Student: The target is a nucleotidyltransferase domain-containing protein from Anaerovibrio slackiae, and the binder is a nanobody, each numbered sequentially along its chain.

Target: MPDYRSIMDKYIYKLQEIYGSKMKAVILYGSYARGDYTAESDIDIMLLVDMPDKEISKLFAKTSDMTYDFNFDNHIDISLIVKDINQFYKWVMVHPFYQNVQKEGVVLYGAA

Starting design: EVQLVESGGGLVQAGGSLRLSCVASGITISYNPMAWYRQPPGNERDWVATIKRRAPDYADSVKGRFTVSRDNAKNTLYLQMNSLEPEDTATYYCWDINRDIWGQGTLVTVSS

In silico complex, binder last:
């Protein structure tokens, strides 16, 4: 098993402490999902939550501070994007960025 | 009011250079995923570059010629464009990916 999966499980736990039951999916995308990452690559993570953008915005500082500390403590470079899950599914129909996330993404966490 | 304001566009001869700025107000863009897109006349918006925590990513068509950077103290995102070609003619937009906020754009015209 890749070493980064164990670290990602810990990160997912930290996200759950912030977002609780609103956390619906965590998707790995980008070079780590494709398998062509380098030492200079970010670990690209998209968190899908069941909350409107205004509520997500209230948590940006807390989420960013946690991610910064986690990156420092674990010597990794997670780049997090947090999006409303309902908006994500609307955007994947028309927006190339989100289409690519859906196409190449690896689901690391999914709520039933 | 939350907004992104692009500037620095203009008319330039092929082979020339321009530096675009995107100034954020009402939000802090430090360490936040940001992108540059461009819309050529009569076409859809095309991805140009993304800046996250580490090395930026670039579209193949601009790689080696364009450099994205940010100045956290000035809350400003930059796009340095070198070796400009007529095909680079477009309105350039900055995008706060997490907040889904776009600027109004700045027009770049590259003449032969």
């Amino acid at each position: 098993m890749p070493d980064y999966r164990s670290i990602m499980d810990k990160y997912i736990y930290k996200l759950q402490e912030i977002y609780g039951s609103k956390m619906k999916a965590v998707i790995l995308y980008g070079s780590y999902a494709r398998g062509d990452y380098t030492a200079e690559s970010d670990i690209d993570i998209m968190l899908l939550v069941d909350m409107p953008d205004k509520e997500i915005s209230k948590l940006f500082a807390k989420t960013s501070d946690m991610t910064y500390d986690f990156n420092f403590d674990n010597h990794i470079d997670i780049s997090l994007i947090v999006k409303d899950i309902n908006q994500f599914y609307k955007w994947v129909m028309v927006h190339p960025f989100y289409q690519n996330v859906q196409k190449e993404g690896v689901v690391l966490y999914g709520a039933a | 009011e939350v907004q992104l304001v692009e500037s620095g566009g203009g008319l330039v001869q092929a082979g020339g250079s321009l530096r675009l700025s995107c100034v954020a107000s009402g939000i802090t863009i430090s360490y936040n995923p940001m992108a540059w897109y461009r819309q050529p006349p009569g076409n859809e918006r095309d991805w140009v570059a993304t800046i996250k925590r580490r090395a930026p990513d670039y579209a193949d068509s601009v790689k080696g010629r364009f450099t994205v950077s940010r100045d956290n103290a000035k809350n400003t995102l930059y796009l340095q464009m070198n070796s400009l070609e007529p095909e680079d003619t477009a309105t350039y937009y900055c995008w706060d990916i997490n907040r889904d906020i776009w600027g109004q754009g700045t027009l770049v015209t590259v003449s032969s």

How does this nanobody sit on the target?

Tutor: It has no reliably predicted position. All the structures and outcomes we discuss are computed, not measured. Each design is compared with the best so far, the template, initially this sequence.

Student: What happens with phenylalanine in place of the binder's Pro33 in CDR1, and lysine in place of both Arg53 in CDR2 and Arg99 in CDR3?

Tutor: That ranks worse. Neither design settles into a clear pose, so contacts cannot say why.

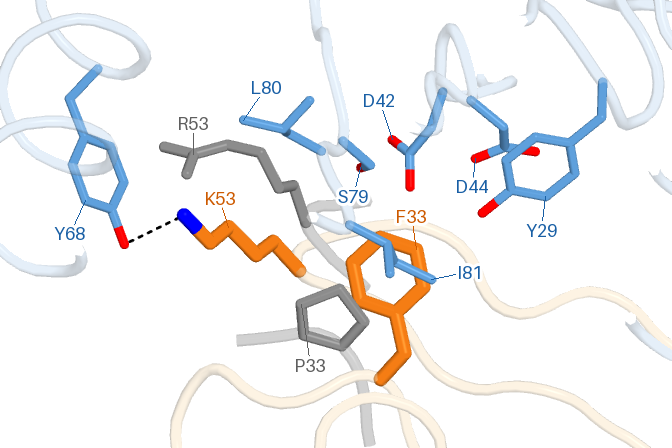
Lysine in place of Arg53 and phenylalanine in place of Pro33, old side chains gray and new orange, with target Asp42, Ser79 and Ile81 in blue. In every panel, a dashed line is a polar contact in that particular model; the discussion ignores those that don't recur across predictions.

Student: And phenylalanine in place of Pro33, with tyrosine in place of both Asn98 and Asp100 in CDR3?

Tutor: It ranks lower too. The added rings leave the placement unresolved.

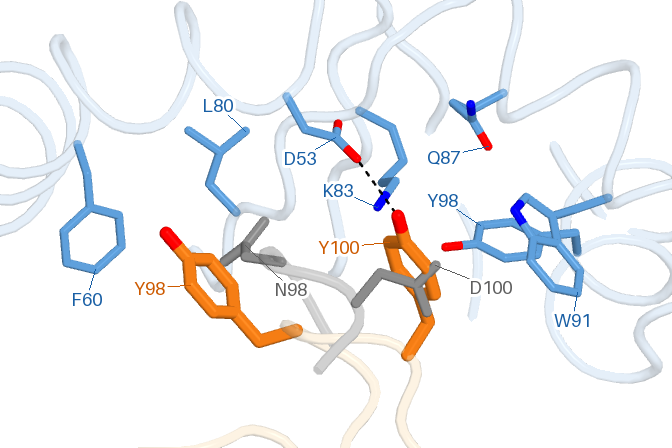
Tyrosines in place of Asn98 and Asp100, with target Phe60, Lys83 and Trp91.

Student: What about valine in place of Ile97 in CDR3?

Tutor: This ranks worse. Valine is one carbon smaller, but there is no dependable interface to interpret.

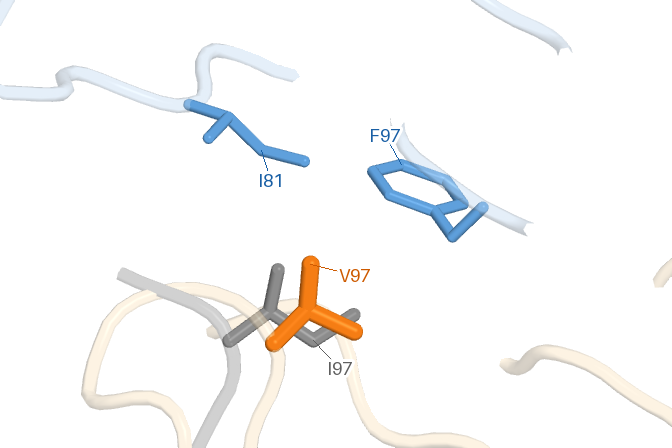
Valine in place of Ile97, with target Ile81 and Phe97.

Student: Aspartate in place of Arg54 in CDR2, serine in place of Asn98 and threonine in place of Arg99?

Tutor: Together they rank lower, again without a clear pose. The starting design remains the template.

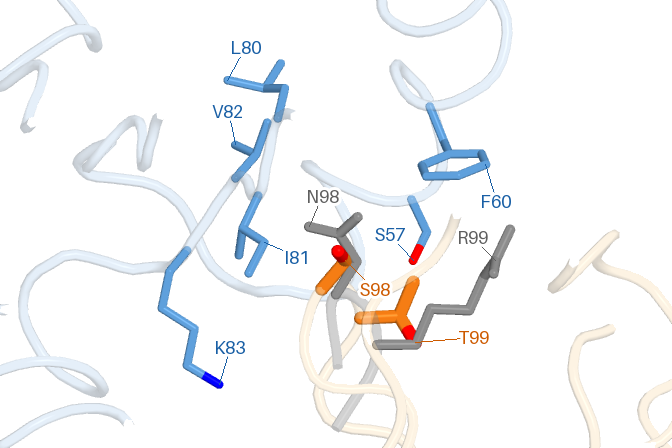
Serine in place of Asn98 and threonine in place of Arg99, with target Phe60 and Ile81.

Student: How does tyrosine in place of Arg54 fare?

Tutor: It ranks far better and becomes the template. The nanobody now has a defined pose, with Tyr54 lying against target Asp42 and Asp77 and its backbone hydrogen-bonding to Asp42. The ring may help seat CDR2 in this sequence, though there is no earlier pose to compare.

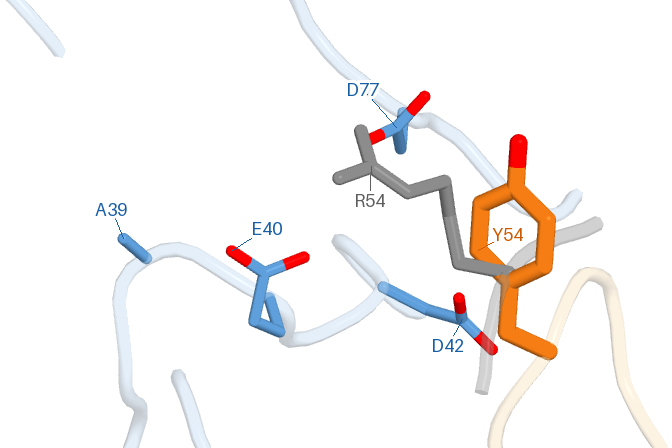
Tyrosine in place of Arg54, with target Asp42 and Asp77.

Student: What of tryptophan in place of Tyr54, glutamate in place of Asp57 in CDR2, and asparagine in place of Asp100?

Tutor: The design ranks worse. Trp54 keeps the tyrosine's contacts, and Asn100 stays against target Asp53 while removing a like-charge pairing. However, where Asp57 only grazes target Phe97, Glu57 puts negative charge near target Asp44. That repulsion may contribute, but the edits are not separated.

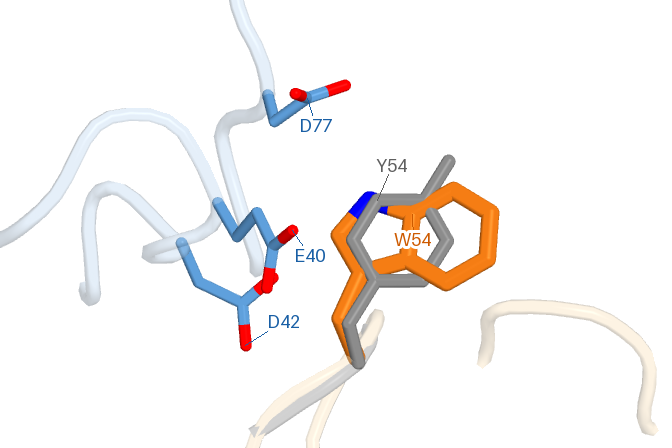
Tryptophan in place of Tyr54, with target Asp42 and Asp77.

Student: Suppose we have tyrosine in place of Arg53, arginine in place of Tyr54 and tyrosine in place of Ala55, all in CDR2?

Tutor: That ranks higher, and all three edits enter the template. Tyr53 gives up arginine's salt bridge to target Asp77, but keeps the backbone hydrogen bonds to Asp42 and Ser79, adds packing against Asn71 and Ile78, and hydrogen-bonds to Asn71. Arg54 now supplies the salt bridge to Asp77, so arginine can suit this position given different neighbours. Tyr55 covers target Glu40, Ser41 and Asp42, where alanine offers only a backbone bond.

The pose also shifts. Binder Tyr31 meets target Tyr68, and binder Trp95 meets target His95 and Phe97, while binder Tyr37 and Trp47 leave that histidine. No single edit can take the credit.

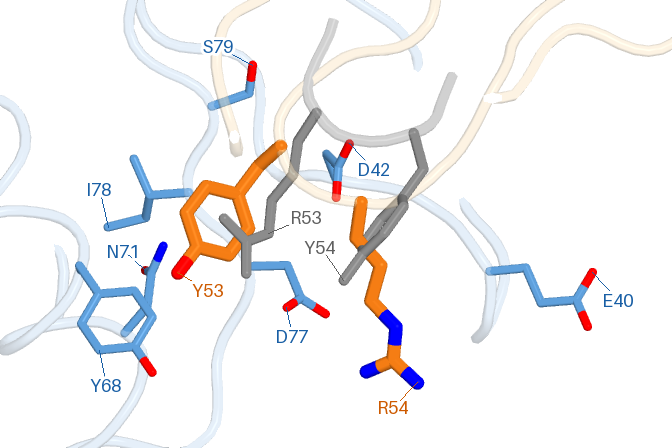
Tyrosine in place of Arg53 and arginine in place of Tyr54, with target Asn71, Asp77 and Ser79.

Student: And phenylalanine in place of Tyr55, with alanine in place of neighbouring Pro56?

Tutor: This pair ranks better and is carried forward. Phe55 keeps the tyrosine's contacts, suggesting the hydroxyl is dispensable. Position 56 makes no lasting contact either way, though removing proline may let the loop adjust. Binder Lys52 gains packing against target Asp42, but binder Asp57 nears the like-charged target Asp44, Tyr53 loses its backbone bond to target Asp42, and Trp95 leaves target Tyr98. These mixed changes do not clearly explain the gain.

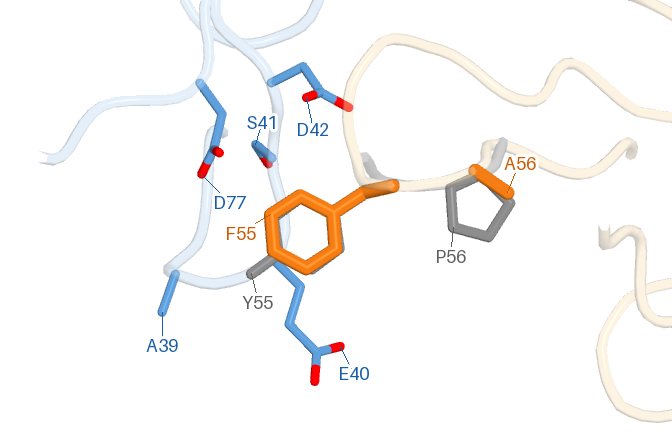
Phenylalanine in place of Tyr55 and alanine in place of Pro56, with target Glu40, Ser41 and Asp42.

Student: What does arginine in place of Phe55 do?

Tutor: It ranks far lower. Arginine still touches target Glu40 and Asp42 and adds a hydrogen bond to the Glu40 backbone, but loses Ser41. Binder Tyr53 also regains its bond to Asp42. Apparently extra hydrogen bonds and a positive charge cannot replace the ring's packing, even on an acidic loop.

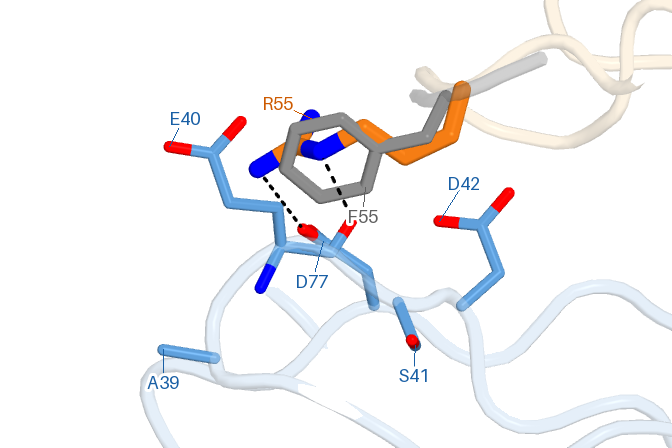
Arginine in place of Phe55, with target Glu40, Ser41 and Asp42.

Student: And isoleucine in place of Phe55?

Tutor: The design ranks far worse and can no longer be placed reliably. Hydrophobicity alone seems insufficient: a branched side chain may fit the target loop less well than a flat ring.

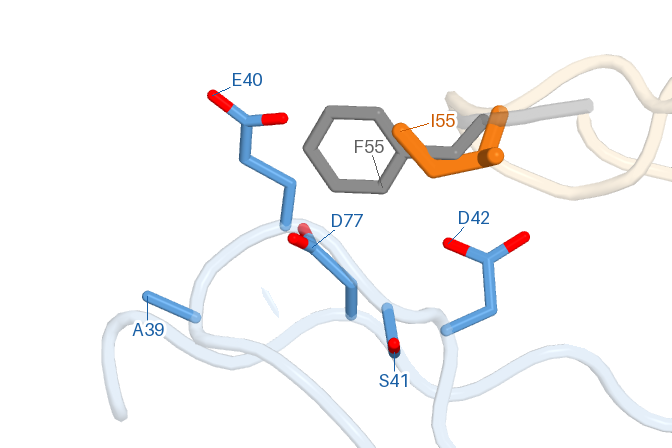
Isoleucine in place of Phe55, with target Glu40, Ser41 and Asp42.

Student: How about phenylalanine in place of Tyr53, lysine in place of Arg54 and histidine in place of Phe55?

Tutor: That combination ranks lower. Lys54 preserves the salt bridge to target Asp77, and His55 preserves the loop contacts with a smaller, more polar ring. Phe53 trades target Ile78 for Tyr68, and its backbone bonds to target Asp42 instead of Ser79. The cost could lie with any of the three.

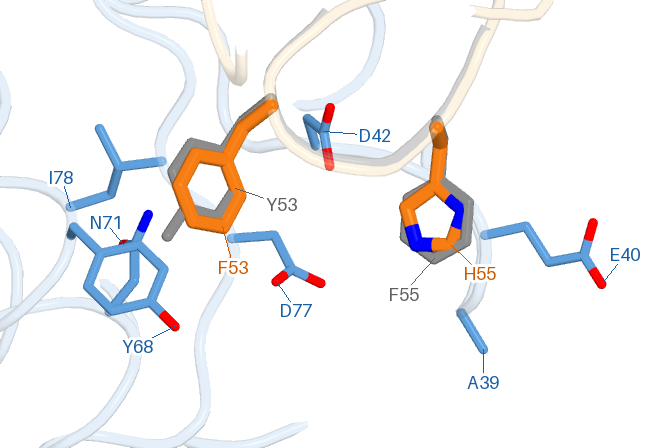
Phenylalanine in place of Tyr53 and histidine in place of Phe55, with target Asp42, Tyr68 and Asn71.

Student: Glutamine in place of Phe55?

Tutor: It ranks far worse. Glutamine retains target Ser41 and Asp42 but loses Glu40, while binder Tyr53 recovers its backbone bond to Asp42. Like arginine, this flexible polar chain seems to cover the loop less well than phenylalanine.

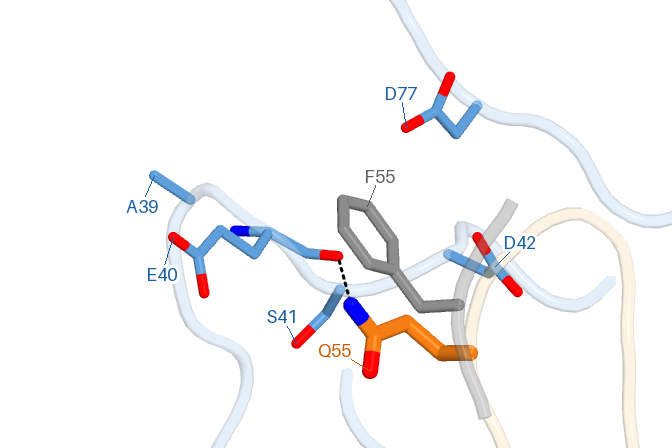
Glutamine in place of Phe55, with target Glu40, Ser41 and Asp42.

Student: What about aspartate in place of Tyr53, leucine in place of Phe55 and glutamate in place of Asp100?

Tutor: This ranks far lower, with no trustworthy pose. In the template, Asp100 only brushes target Lys83 and Trp91, whereas both rings are well packed. Losing them, and placing an acid near target Asp77, are plausible causes.

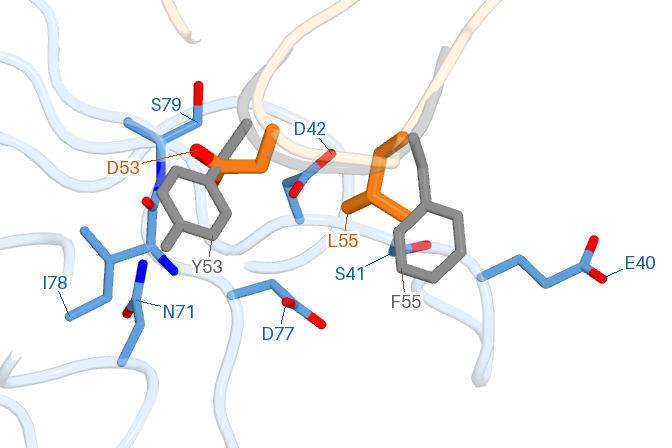
Aspartate in place of Tyr53 and leucine in place of Phe55, laid onto the template's pose, with target Asp42 and Asp77.

Student: And aspartate in place of Tyr31 in CDR1, with asparagine in place of Arg99?

Tutor: The pair ranks far worse, and the placement becomes uncertain. The template rests Tyr31 on target Tyr68 and Arg99 on target Phe60. Short polar side chains probably cover those aromatic residues poorly, though either edit could dominate.

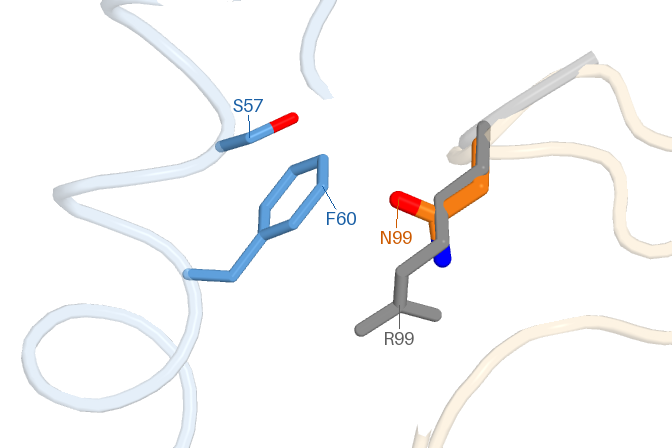
Asparagine in place of Arg99, laid onto the template's pose, with target Ser57 and Phe60.

Student: How does asparagine in place of Ile97 compare?

Tutor: It ranks far lower. Asparagine keeps the contacts with target Ile81 and Phe97 and the backbone bond to Lys83, even adding another hydrogen bond to that lysine. Burying a polar amide against hydrophobic side chains likely costs more than the new bond returns.

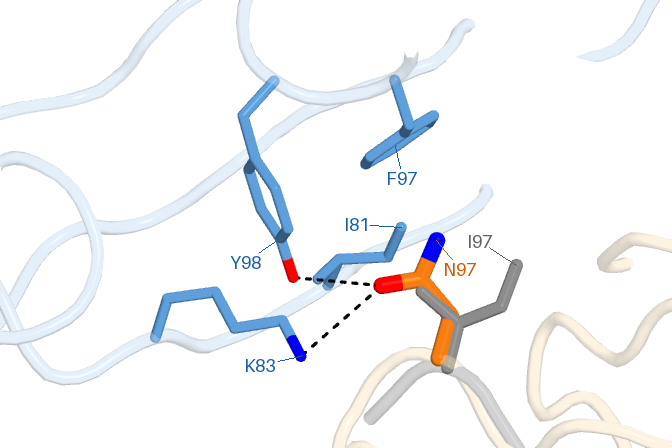
Asparagine in place of Ile97, with target Ile81, Lys83 and Phe97.

Student: What about tyrosine in place of Phe55, valine in place of Ile97 and arginine in place of Asp100?

Tutor: That ranks far worse and lacks a clear pose. Valine may pack less fully against target Ile81 and Phe97, and arginine may be repelled by target Lys83. Tyr55 sits in a defined interface in an earlier template, so it seems unlikely to be the whole cause.

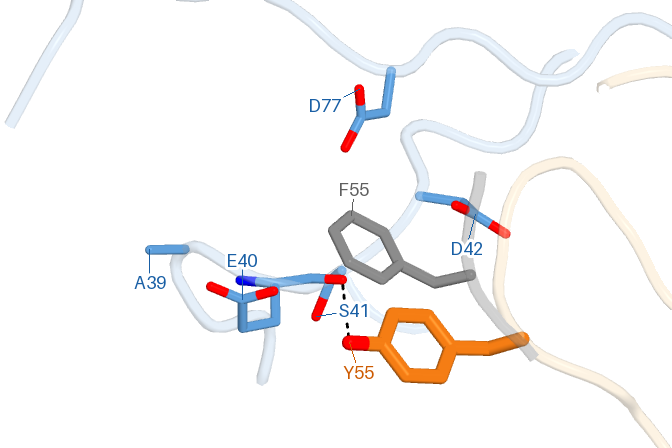
Tyrosine in place of Phe55, with target Glu40, Ser41 and Asp42.

Student: Which design ranks highest overall?

Tutor: The current template: EVQLVESGGGLVQAGGSLRLSCVASGITISYNPMAWYRQPPGNERDWVATIKYRFADYADSVKGRFTVSRDNAKNTLYLQMNSLEPEDTATYYCWDINRDIWGQGTLVTVSS

It carries tyrosine in place of Arg53, phenylalanine in place of Ala55 and alanine in place of Pro56, with position 54 back at arginine. It ranks far better than the start, and its interface is predicted with confidence.

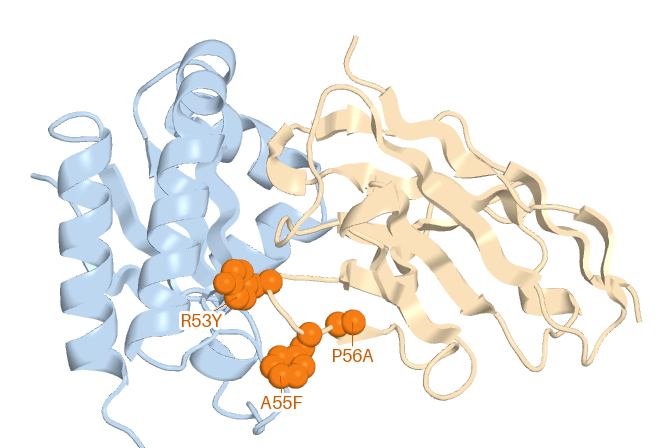
The whole final complex, target pale blue and binder pale orange, with side chains that differ from the start as orange spheres.

Student: So what does this target want from a binder?

Tutor: In CDR2, the predictions favor two aromatic rings alternating with positive charges. Tyr53 lies against target Asn71 and Asp77 through Ser79, and Phe55 covers target Glu40 through Asp42, while Lys52 and Arg54 form salt bridges with target Asp44 and Asp77 respectively.

In CDR3, they favor hydrophobic Ile97 against target Ile81 and Phe97. Beside it, Asn98 hydrogen-bonds along the target strand at Leu80, Val82 and Lys83. The large side chains of binder Tyr31, Trp95 and Arg99 cover target Tyr68, Phe97 and Phe60 respectively, although their individual contributions are not isolated.

The clearest things to avoid, for predicted binding, are flexible polar or branched side chains at binder position 55 and a polar one at 97. At both sites, the predictions favor well-fitting nonpolar packing over an extra hydrogen bond.